# Side-chain substitutions in a minibinder against a YjcQ family protein

A leucine sat among acidic side chains on one helix of the target, a YjcQ family protein from Lysinibacillus, offering a nonpolar foothold in a charged surface. A three-helix minibinder of 71 residues was modelled against this site. All structures and binding effects described here were predicted by computation, not measured in a laboratory.

Target sequence: MVEEKLKLIYKIVNDLERGKQPTNNDYEIDQELFGEMLDIIQLEGLVHGAVVQRAGRENKVMYVQTKNAKVTIPGLNYLKENKPQD

Starting binder sequence: SRRAESRFLRRLFRFARRAARRGDSRNDRQIIGRLESALRLLESEEEKSREIRQTIRQIRIALRILRRRAQ

Predicted starting complex, target first:
Amino acid sequence: MVEEKLKLIYKIVNDLERGKQPTNNDYEIDQELFGEMLDIIQLEGLVHGAVVQRAGRENKVMYVQTKNAKVTIPGLNYLKENKPQD
Amino acid sequence: SRRAESRFLRRLFRFARRAARRGDSRNDRQIIGRLESALRLLESEEEKSREIRQTIRQIRIALRILRRRAQ
Repeated sequence: MVEEKLKLIYKIVNDLERGKQPTNNDYEIDQELFGEMLDIIQLEGLVHGAVVQRAGRENKVMYVQTKNAKVTIPGLNYLKENKPQD
Repeated sequence: SRRAESRFLRRLFRFARRAARRGDSRNDRQIIGRLESALRLLESEEEKSREIRQTIRQIRIALRILRRRAQ
């Protein structure tokens, strides 16, 4: 469901803002889904500098790097606007 | 929530439309990859609202235009 993926997007952006370097295992998802989430996060302009490397005929995610990922000003606003009640 | 979902979908729709109109060949391959990820996410929904279907349609249009420019 889109709502579940929005919760995942929020959690990833929040972890990056706190200086963490999350991996797919931190969210119990596979690397392909994690790369897709980071693609969407960066398309929305919330984060830049994450690496989602794809290769091969199926254009699959080969690796993800978040060490240089920075939350943008729109990303900070997103976190404020979508903060969970708890 | 429905409002957060709607805002997310509207931003995605606008980004897809803008990418199709403006085109910056230096970033087209990266933009194509990110739009494909968004398309896969939306297409995986079991029940697609009208807004989801409209966003999917706009992403597909943008991908067609961008792929032609990348040739």

The binder's first two helices met that leucine, target Leu43, from either side, and the loop after helix 2 reached the target's N-terminus. Each variant carried substitutions in the binder and was compared with the incumbent, the best design up to that point.

(1) In p.Arg11Tyr + p.Glu45Leu, the outgoing arginine had formed a salt bridge with target Glu44, while the loop glutamate had hydrogen-bonded to the backbone of target Met1 and Val2. The variant's predicted affinity for the target decreased sharply. The binder shifted, with Tyr11 against target Leu43 and Leu45 against target Val2. These nonpolar contacts probably could not replace the polar anchors, although the blame could not be divided.

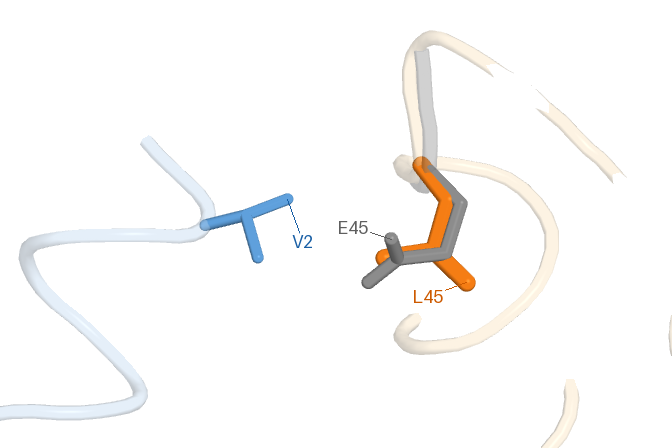
The site of p.Glu45Leu beside target Val2, with the earlier binder overlaid on the new pose, the old side chain gray, the new one orange and target residues blue. The close-ups each come from a single predicted structure, whose polar contacts are dashed; only those that persist from model to model count as bonds in the text.

(2) The substitution p.Arg69Gln altered a helix 3 residue that had no consistent contact with the target. Modelled engagement faded markedly. The binder adopted another pose, in which Gln69 grazed target Met1, Val2 and Lys5. The contacts did not explain why.

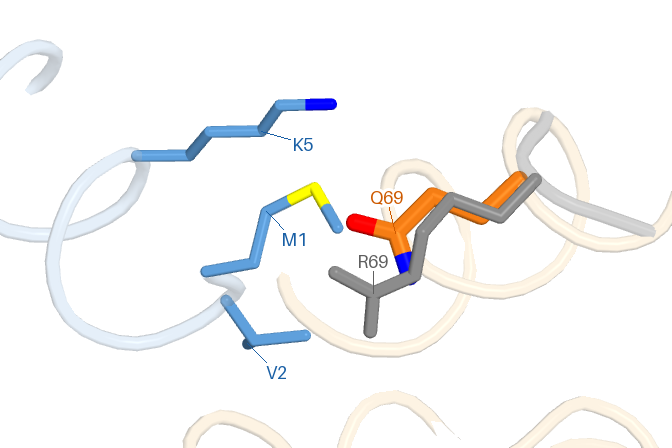
An overlay of p.Arg69Gln near target Met1, Val2 and Lys5.

(3) Before p.Arg34Lys, the helix 2 arginine lay across target Asp39, Gln42 and Leu43. Under this substitution, computed affinity moved downward. Lys34 reached only Leu43, which binder Leu35 no longer pressed against. Since the charge was conserved, the broad guanidinium group of arginine probably mattered for the surface it covered.

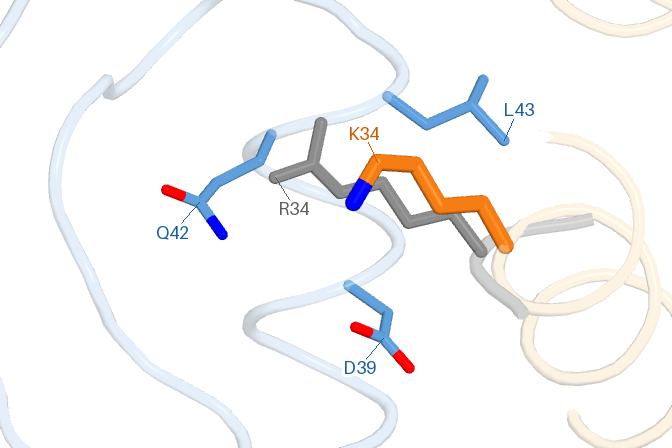
The site of p.Arg34Lys with target Asp39, Gln42 and Leu43.

(4) In p.Leu12Arg + p.Ser37Lys, the leucine of helix 1 had rested on target Leu43. The serine of helix 2 had nestled against target Glu36 and Asp39, hydrogen-bonding to Asp39 and Arg54. The pair yielded what was predicted to be a looser binder. The pose changed, and neither new residue held a lasting contact. Long, charged side chains may have suited neither the nonpolar patch nor the serine's niche.

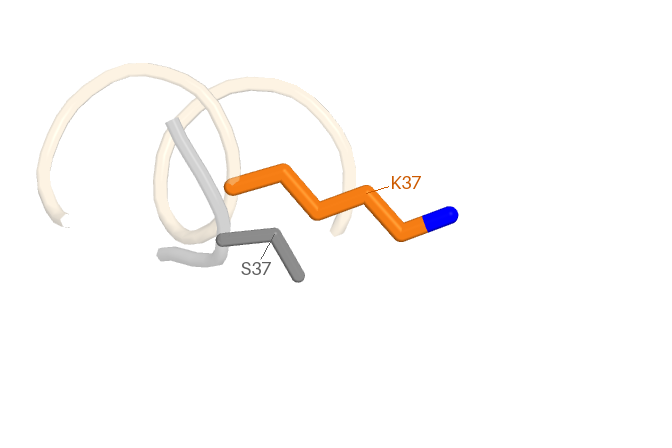
An overlay of p.Ser37Lys, with no target residue close enough to draw.

(5) The substitution p.Glu45Gly removed the loop side chain that had lain against target Met1 and Val2 and bonded to their backbone. Expected binding dropped. Gly45 merely brushed Met1. A carboxylate can accept hydrogen bonds from exposed amides at the start of a helix, and losing this tether was the likely cost.

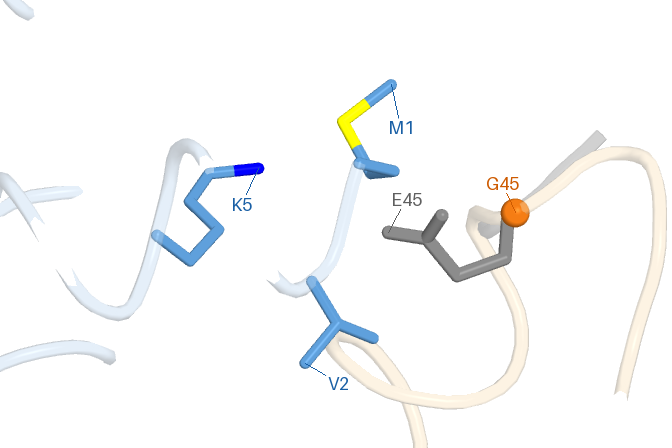
The site of p.Glu45Gly with target Met1, Val2 and Lys5.

(6) In p.Leu12Val + p.Phe15Tyr, both original helix 1 residues had contacted target Leu43, and the phenylalanine had also touched target Glu44. The modelled complex appeared more stable, and this variant became the incumbent. Val12 and Tyr15 both stayed on Leu43, while contacts from binder Phe8 to target Ile9 and from binder Leu35 to Leu43 lapsed. The contacts offered no clear explanation, and neither substitution could be credited alone.

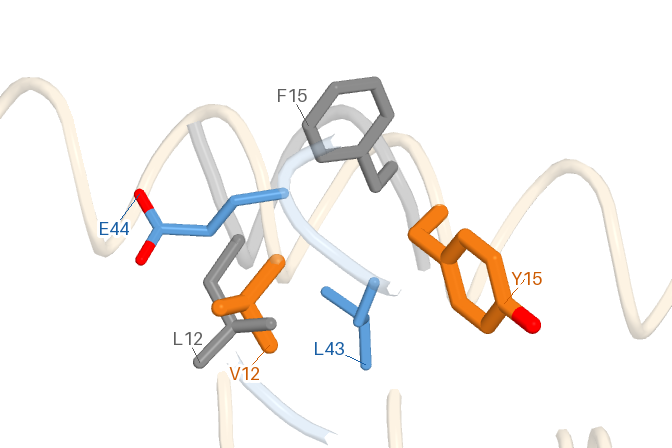
The sites of p.Leu12Val + p.Phe15Tyr with target Leu43 and Glu44.

(7) The pair p.Tyr15Lys + p.Arg34Lys replaced a ring lying on target Leu43 and the arginine spanning target Asp39, Gln42 and Leu43. Predicted affinity decreased steeply. No reliable binding arrangement emerged. Lys34 had already been unfavorable alone, and removing the ring may have further stripped the cover from Leu43.

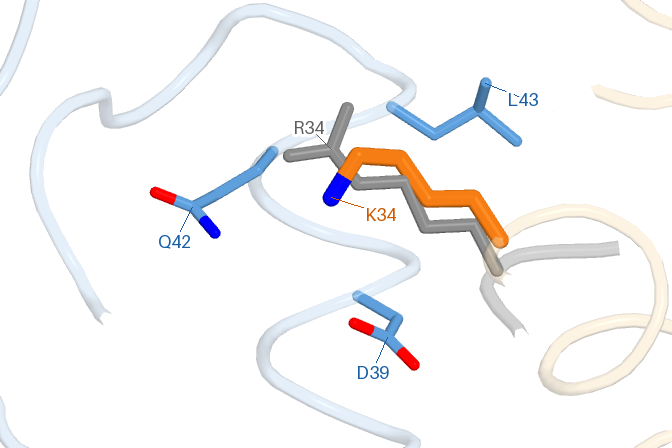
The site of p.Arg34Lys with target Asp39, Gln42 and Leu43.

(8) In p.Ala38Gln + p.Arg40Thr, both on helix 2, the alanine had skimmed target Ile40 and Leu43. The arginine had formed a salt bridge with target Glu36, despite lying near the like charge of target Arg54. Computed engagement faded greatly. The binder could not be placed with confidence. Crowding by glutamine, loss of the salt bridge, or both may have been responsible.

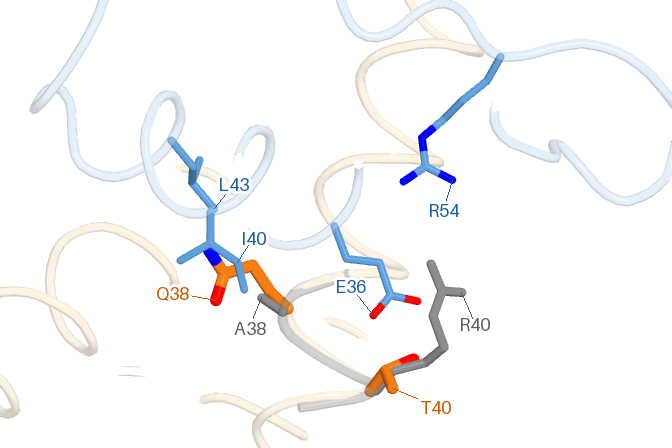
The sites of p.Ala38Gln + p.Arg40Thr with target Glu36, Ile40, Leu43 and Arg54.

(9) Before p.Ser37Val, the serine fitted against target Glu36, Asp39 and Ile40 and hydrogen-bonded to target Asp39 and Arg54. Predicted affinity moved far downward. Val37 kept the packing but could form neither bond, and binder Leu41 lost touch with target Ile40. A hydroxyl that can both donate and accept hydrogen bonds seemed especially suited to lie between these opposite charges.

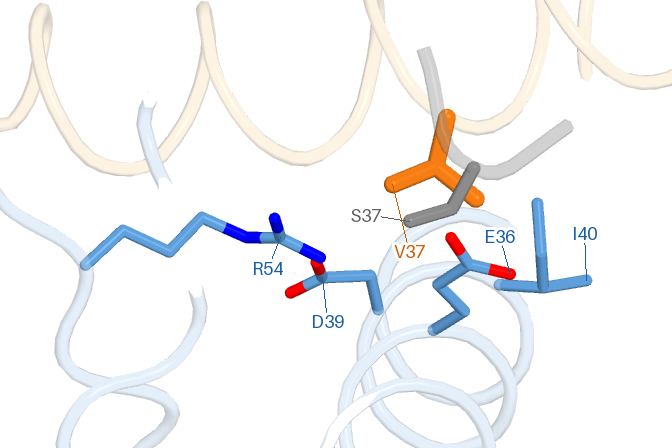
The site of p.Ser37Val with target Glu36, Asp39, Ile40 and Arg54.

(10) The substitution p.Val12Tyr enlarged a residue that had rested on target Leu43. It yielded a much looser binder in the model. Tyr12 kept that contact and hydrogen-bonded to target Glu44, and new bonds formed elsewhere. However, binder Ser1, Glu5 and Phe8 lost their contacts with target Glu3, Val2 and Leu6, respectively. The bulky ring probably levered the start of helix 1 away.

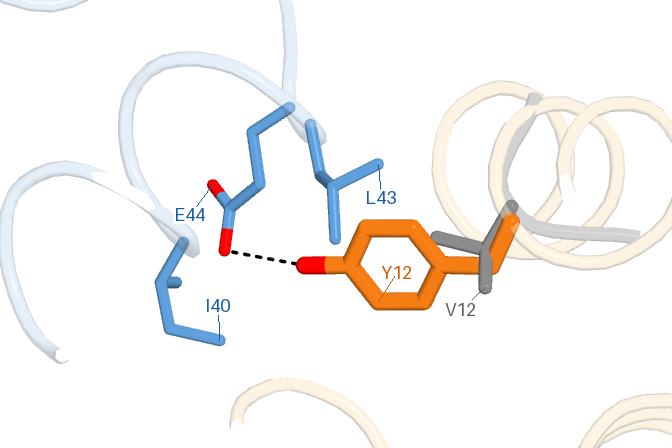
An overlay of p.Val12Tyr with target Ile40, Leu43 and Glu44.

(11) In p.Glu5Ile, the original helix 1 glutamate had leaned on target Val2. Predicted binding rose, and the substitution was carried into a new incumbent. Ile5 contacted target Leu6 as well as Val2. A branched hydrocarbon presumably matched this nonpolar patch better than a carboxylate, which is costly to withdraw from water.

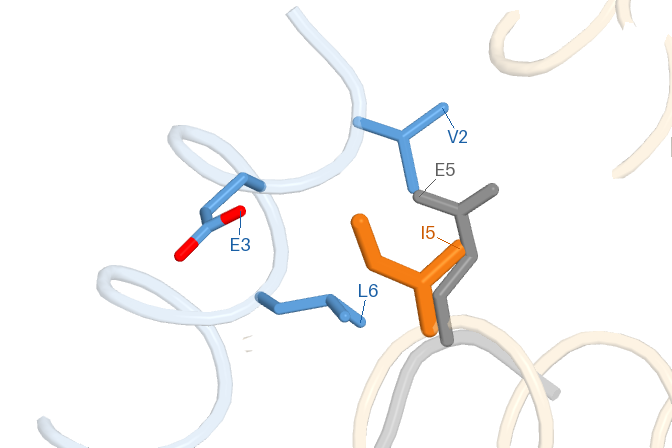
The site of p.Glu5Ile with target Val2, Glu3 and Leu6.

(12) Before p.Phe8Trp, the helix 1 ring sat among target Val2, Leu6, Ile40 and Glu44. The computed complex appeared far less stable than the incumbent's. Trp8 retained all these neighbors and added a hydrogen bond to Glu44, so the contacts alone did not account for the result. The larger indole may have fitted the hollow poorly.

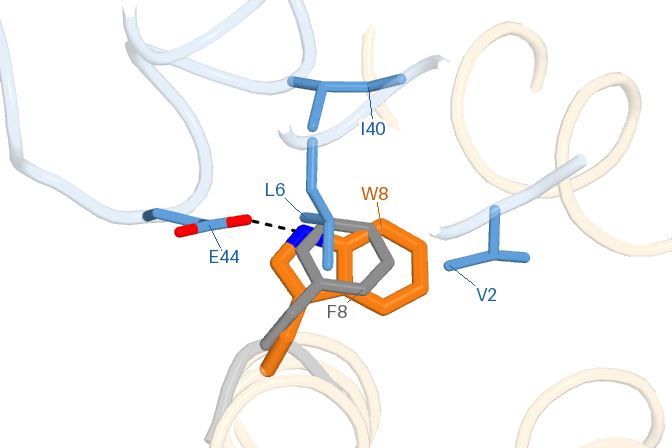
The site of p.Phe8Trp with target Val2, Leu6, Ile40 and Glu44.

(13) The substitution p.Ser1Leu changed the binder's first residue, whose backbone had hydrogen-bonded to target Glu3. Predicted affinity decreased. Leu1 lay against Glu3 without that bond, probably a poor exchange beside a charged partner.

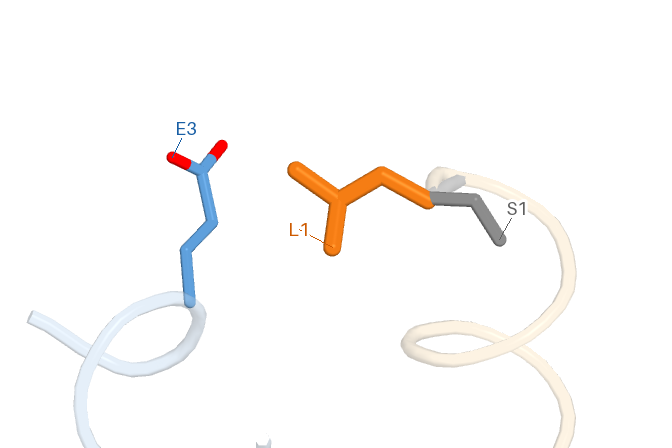
The site of p.Ser1Leu with target Glu3.

(14) In p.Ser1Gly + p.Leu35Pro, the serine had made the same backbone bond to target Glu3, and the helix 2 leucine had only grazed target Leu43. Modelled engagement faded severely. Gly1 made no persistent contact, while Pro35 settled against Leu43. Binder Phe8 regained target Ile9, but binder Arg40 no longer lay against target Glu36. Proline lacks the amide hydrogen that a helix needs and may have distorted helix 2, though its effect was not isolated.

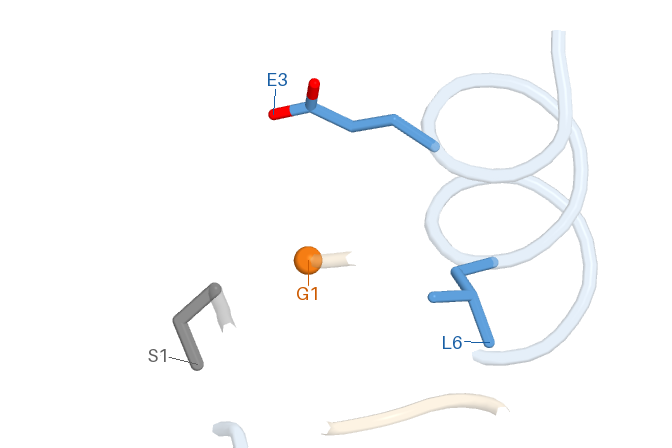
The site of p.Ser1Gly with target Glu3 and Leu6.

(15) The substitution p.Ser37Asn replaced the hydroxyl bridging target Asp39 and Arg54 with an amide. Expected affinity moved steeply downward. The model found no dependable pose. Asparagine can also donate and accept hydrogen bonds, so this result and that for valine suggested that the niche required small size as well as polarity.

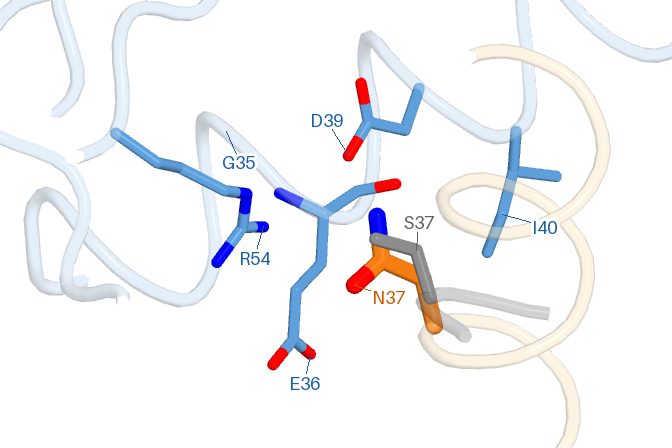
The p.Ser37Asn variant laid onto the earlier pose, with target Gly35, Glu36, Asp39, Ile40 and Arg54.

(16) Before p.Leu42Phe, the helix 2 leucine made only glancing contact with target Val2. The substitution yielded a binder predicted to be looser. Phe42 met Val2 more fully, and nothing in the contacts explained the decline.

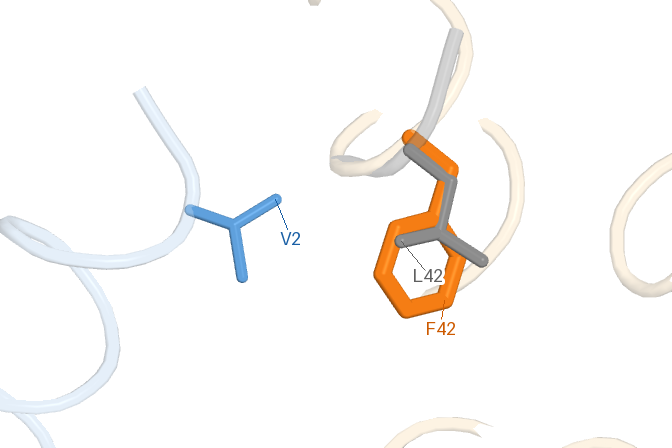
The site of p.Leu42Phe with target Val2.

(17) The substitution p.Gly33Asn added a side chain where helix 2 had scarcely reached target Asp39. Computed binding rose substantially, and this variant took over as the incumbent. Asn33 lay along target Arg54 and hydrogen-bonded to target Asn59. It probably filled unused space and extended the interface onto the target's strand and loop.

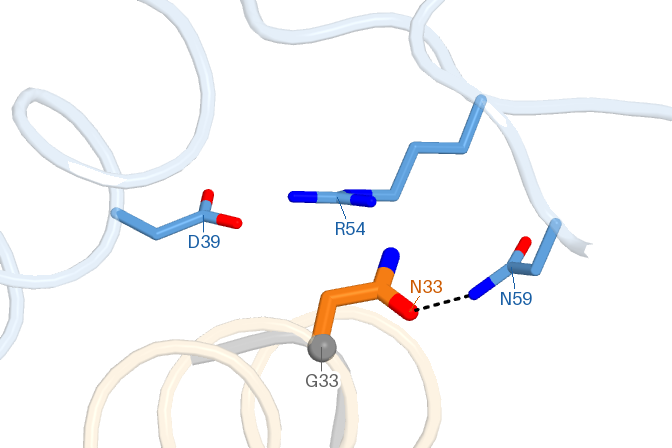
The site of p.Gly33Asn with target Asp39, Arg54 and Asn59.

(18) In p.Asn33Lys + p.Ser37Tyr, the asparagine had engaged target Arg54 and Asn59, and the serine had bonded to target Asp39 and Arg54. The modelled complex appeared much less stable. No trustworthy docking was obtained. Tyrosine was probably too large for the serine's niche, and lysine may have been repelled by Arg54, but the effects could not be separated.

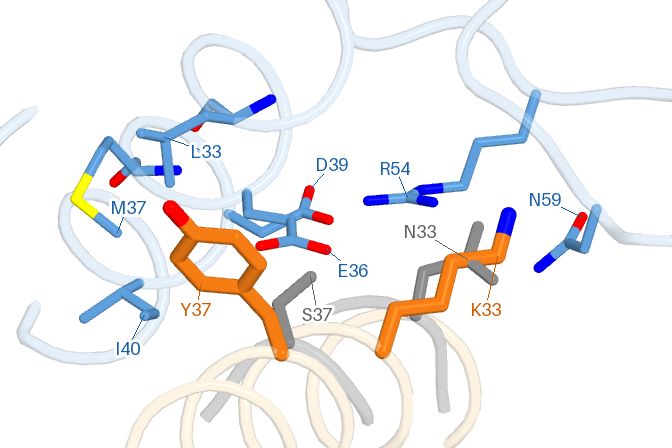
The p.Asn33Lys + p.Ser37Tyr variant laid onto the earlier pose, with nearby target residues including Glu36, Asp39, Arg54 and Asn59.

(19) The pair p.Asn33Asp + p.Leu41Trp replaced the amide beside target Arg54 and Asn59 and a helix 2 leucine lying on target Lys5 and Ile40. Predicted affinity decreased. Asp33 preserved the asparagine's contacts, and Trp41 kept the leucine's while also reaching target Ile9. The added charge or the added bulk may have been unfavorable, but the contacts did not show which.

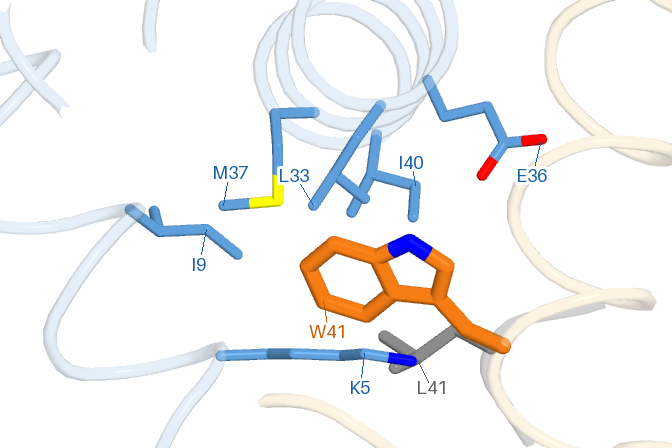
The site of p.Leu41Trp with target Lys5, Ile9, Leu33, Glu36, Met37 and Ile40.

The best design overall was variant 17, which carried p.Glu5Ile + p.Leu12Val + p.Phe15Tyr + p.Gly33Asn. It was predicted to bind far better than the starting design, through a confidently modelled interface. In that interface, the unaltered binder Arg7 also formed a salt bridge with target Glu81 and a hydrogen bond to target Asn82.

Final binder sequence: SRRAISRFLRRVFRYARRAARRGDSRNDRQIINRLESALRLLESEEEKSREIRQTIRQIRIALRILRRRAQ

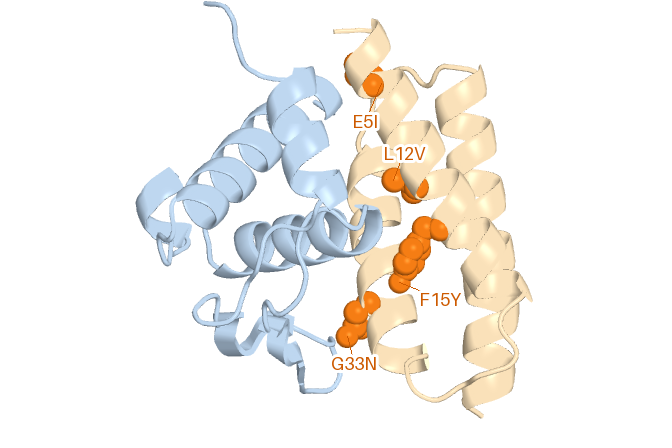
The whole final complex, with the target pale blue, the binder pale orange and side chains that differ from the start shown as orange spheres.

For this target, the predictions favored closely fitted nonpolar side chains on helix 1. Binder Ile5 and Phe8 covered the patch around target Val2 and Leu6, while Val12 and Tyr15 together covered target Leu43. On helix 2, they favored the small hydroxyl of Ser37 between target Asp39 and Arg54, the short amide of Asn33 toward target Asn59, and arginine over lysine at position 34. Binder Ser1 and Glu45 were best kept as polar tethers to the target's N-terminal region. The salt bridges from binder Arg11 to target Glu44 and from binder Arg40 to target Glu36 also appeared worth keeping, as did binder Leu41, although each was changed only in combination.

The predictions disfavored anything larger than serine that was tried at binder position 37, tryptophan at 8, tyrosine at 12 and phenylalanine at 42. The last three all added contacts yet lowered predicted binding, so fit seemed to matter more than bulk. Even binder Arg69, outside the interface, was better left unchanged.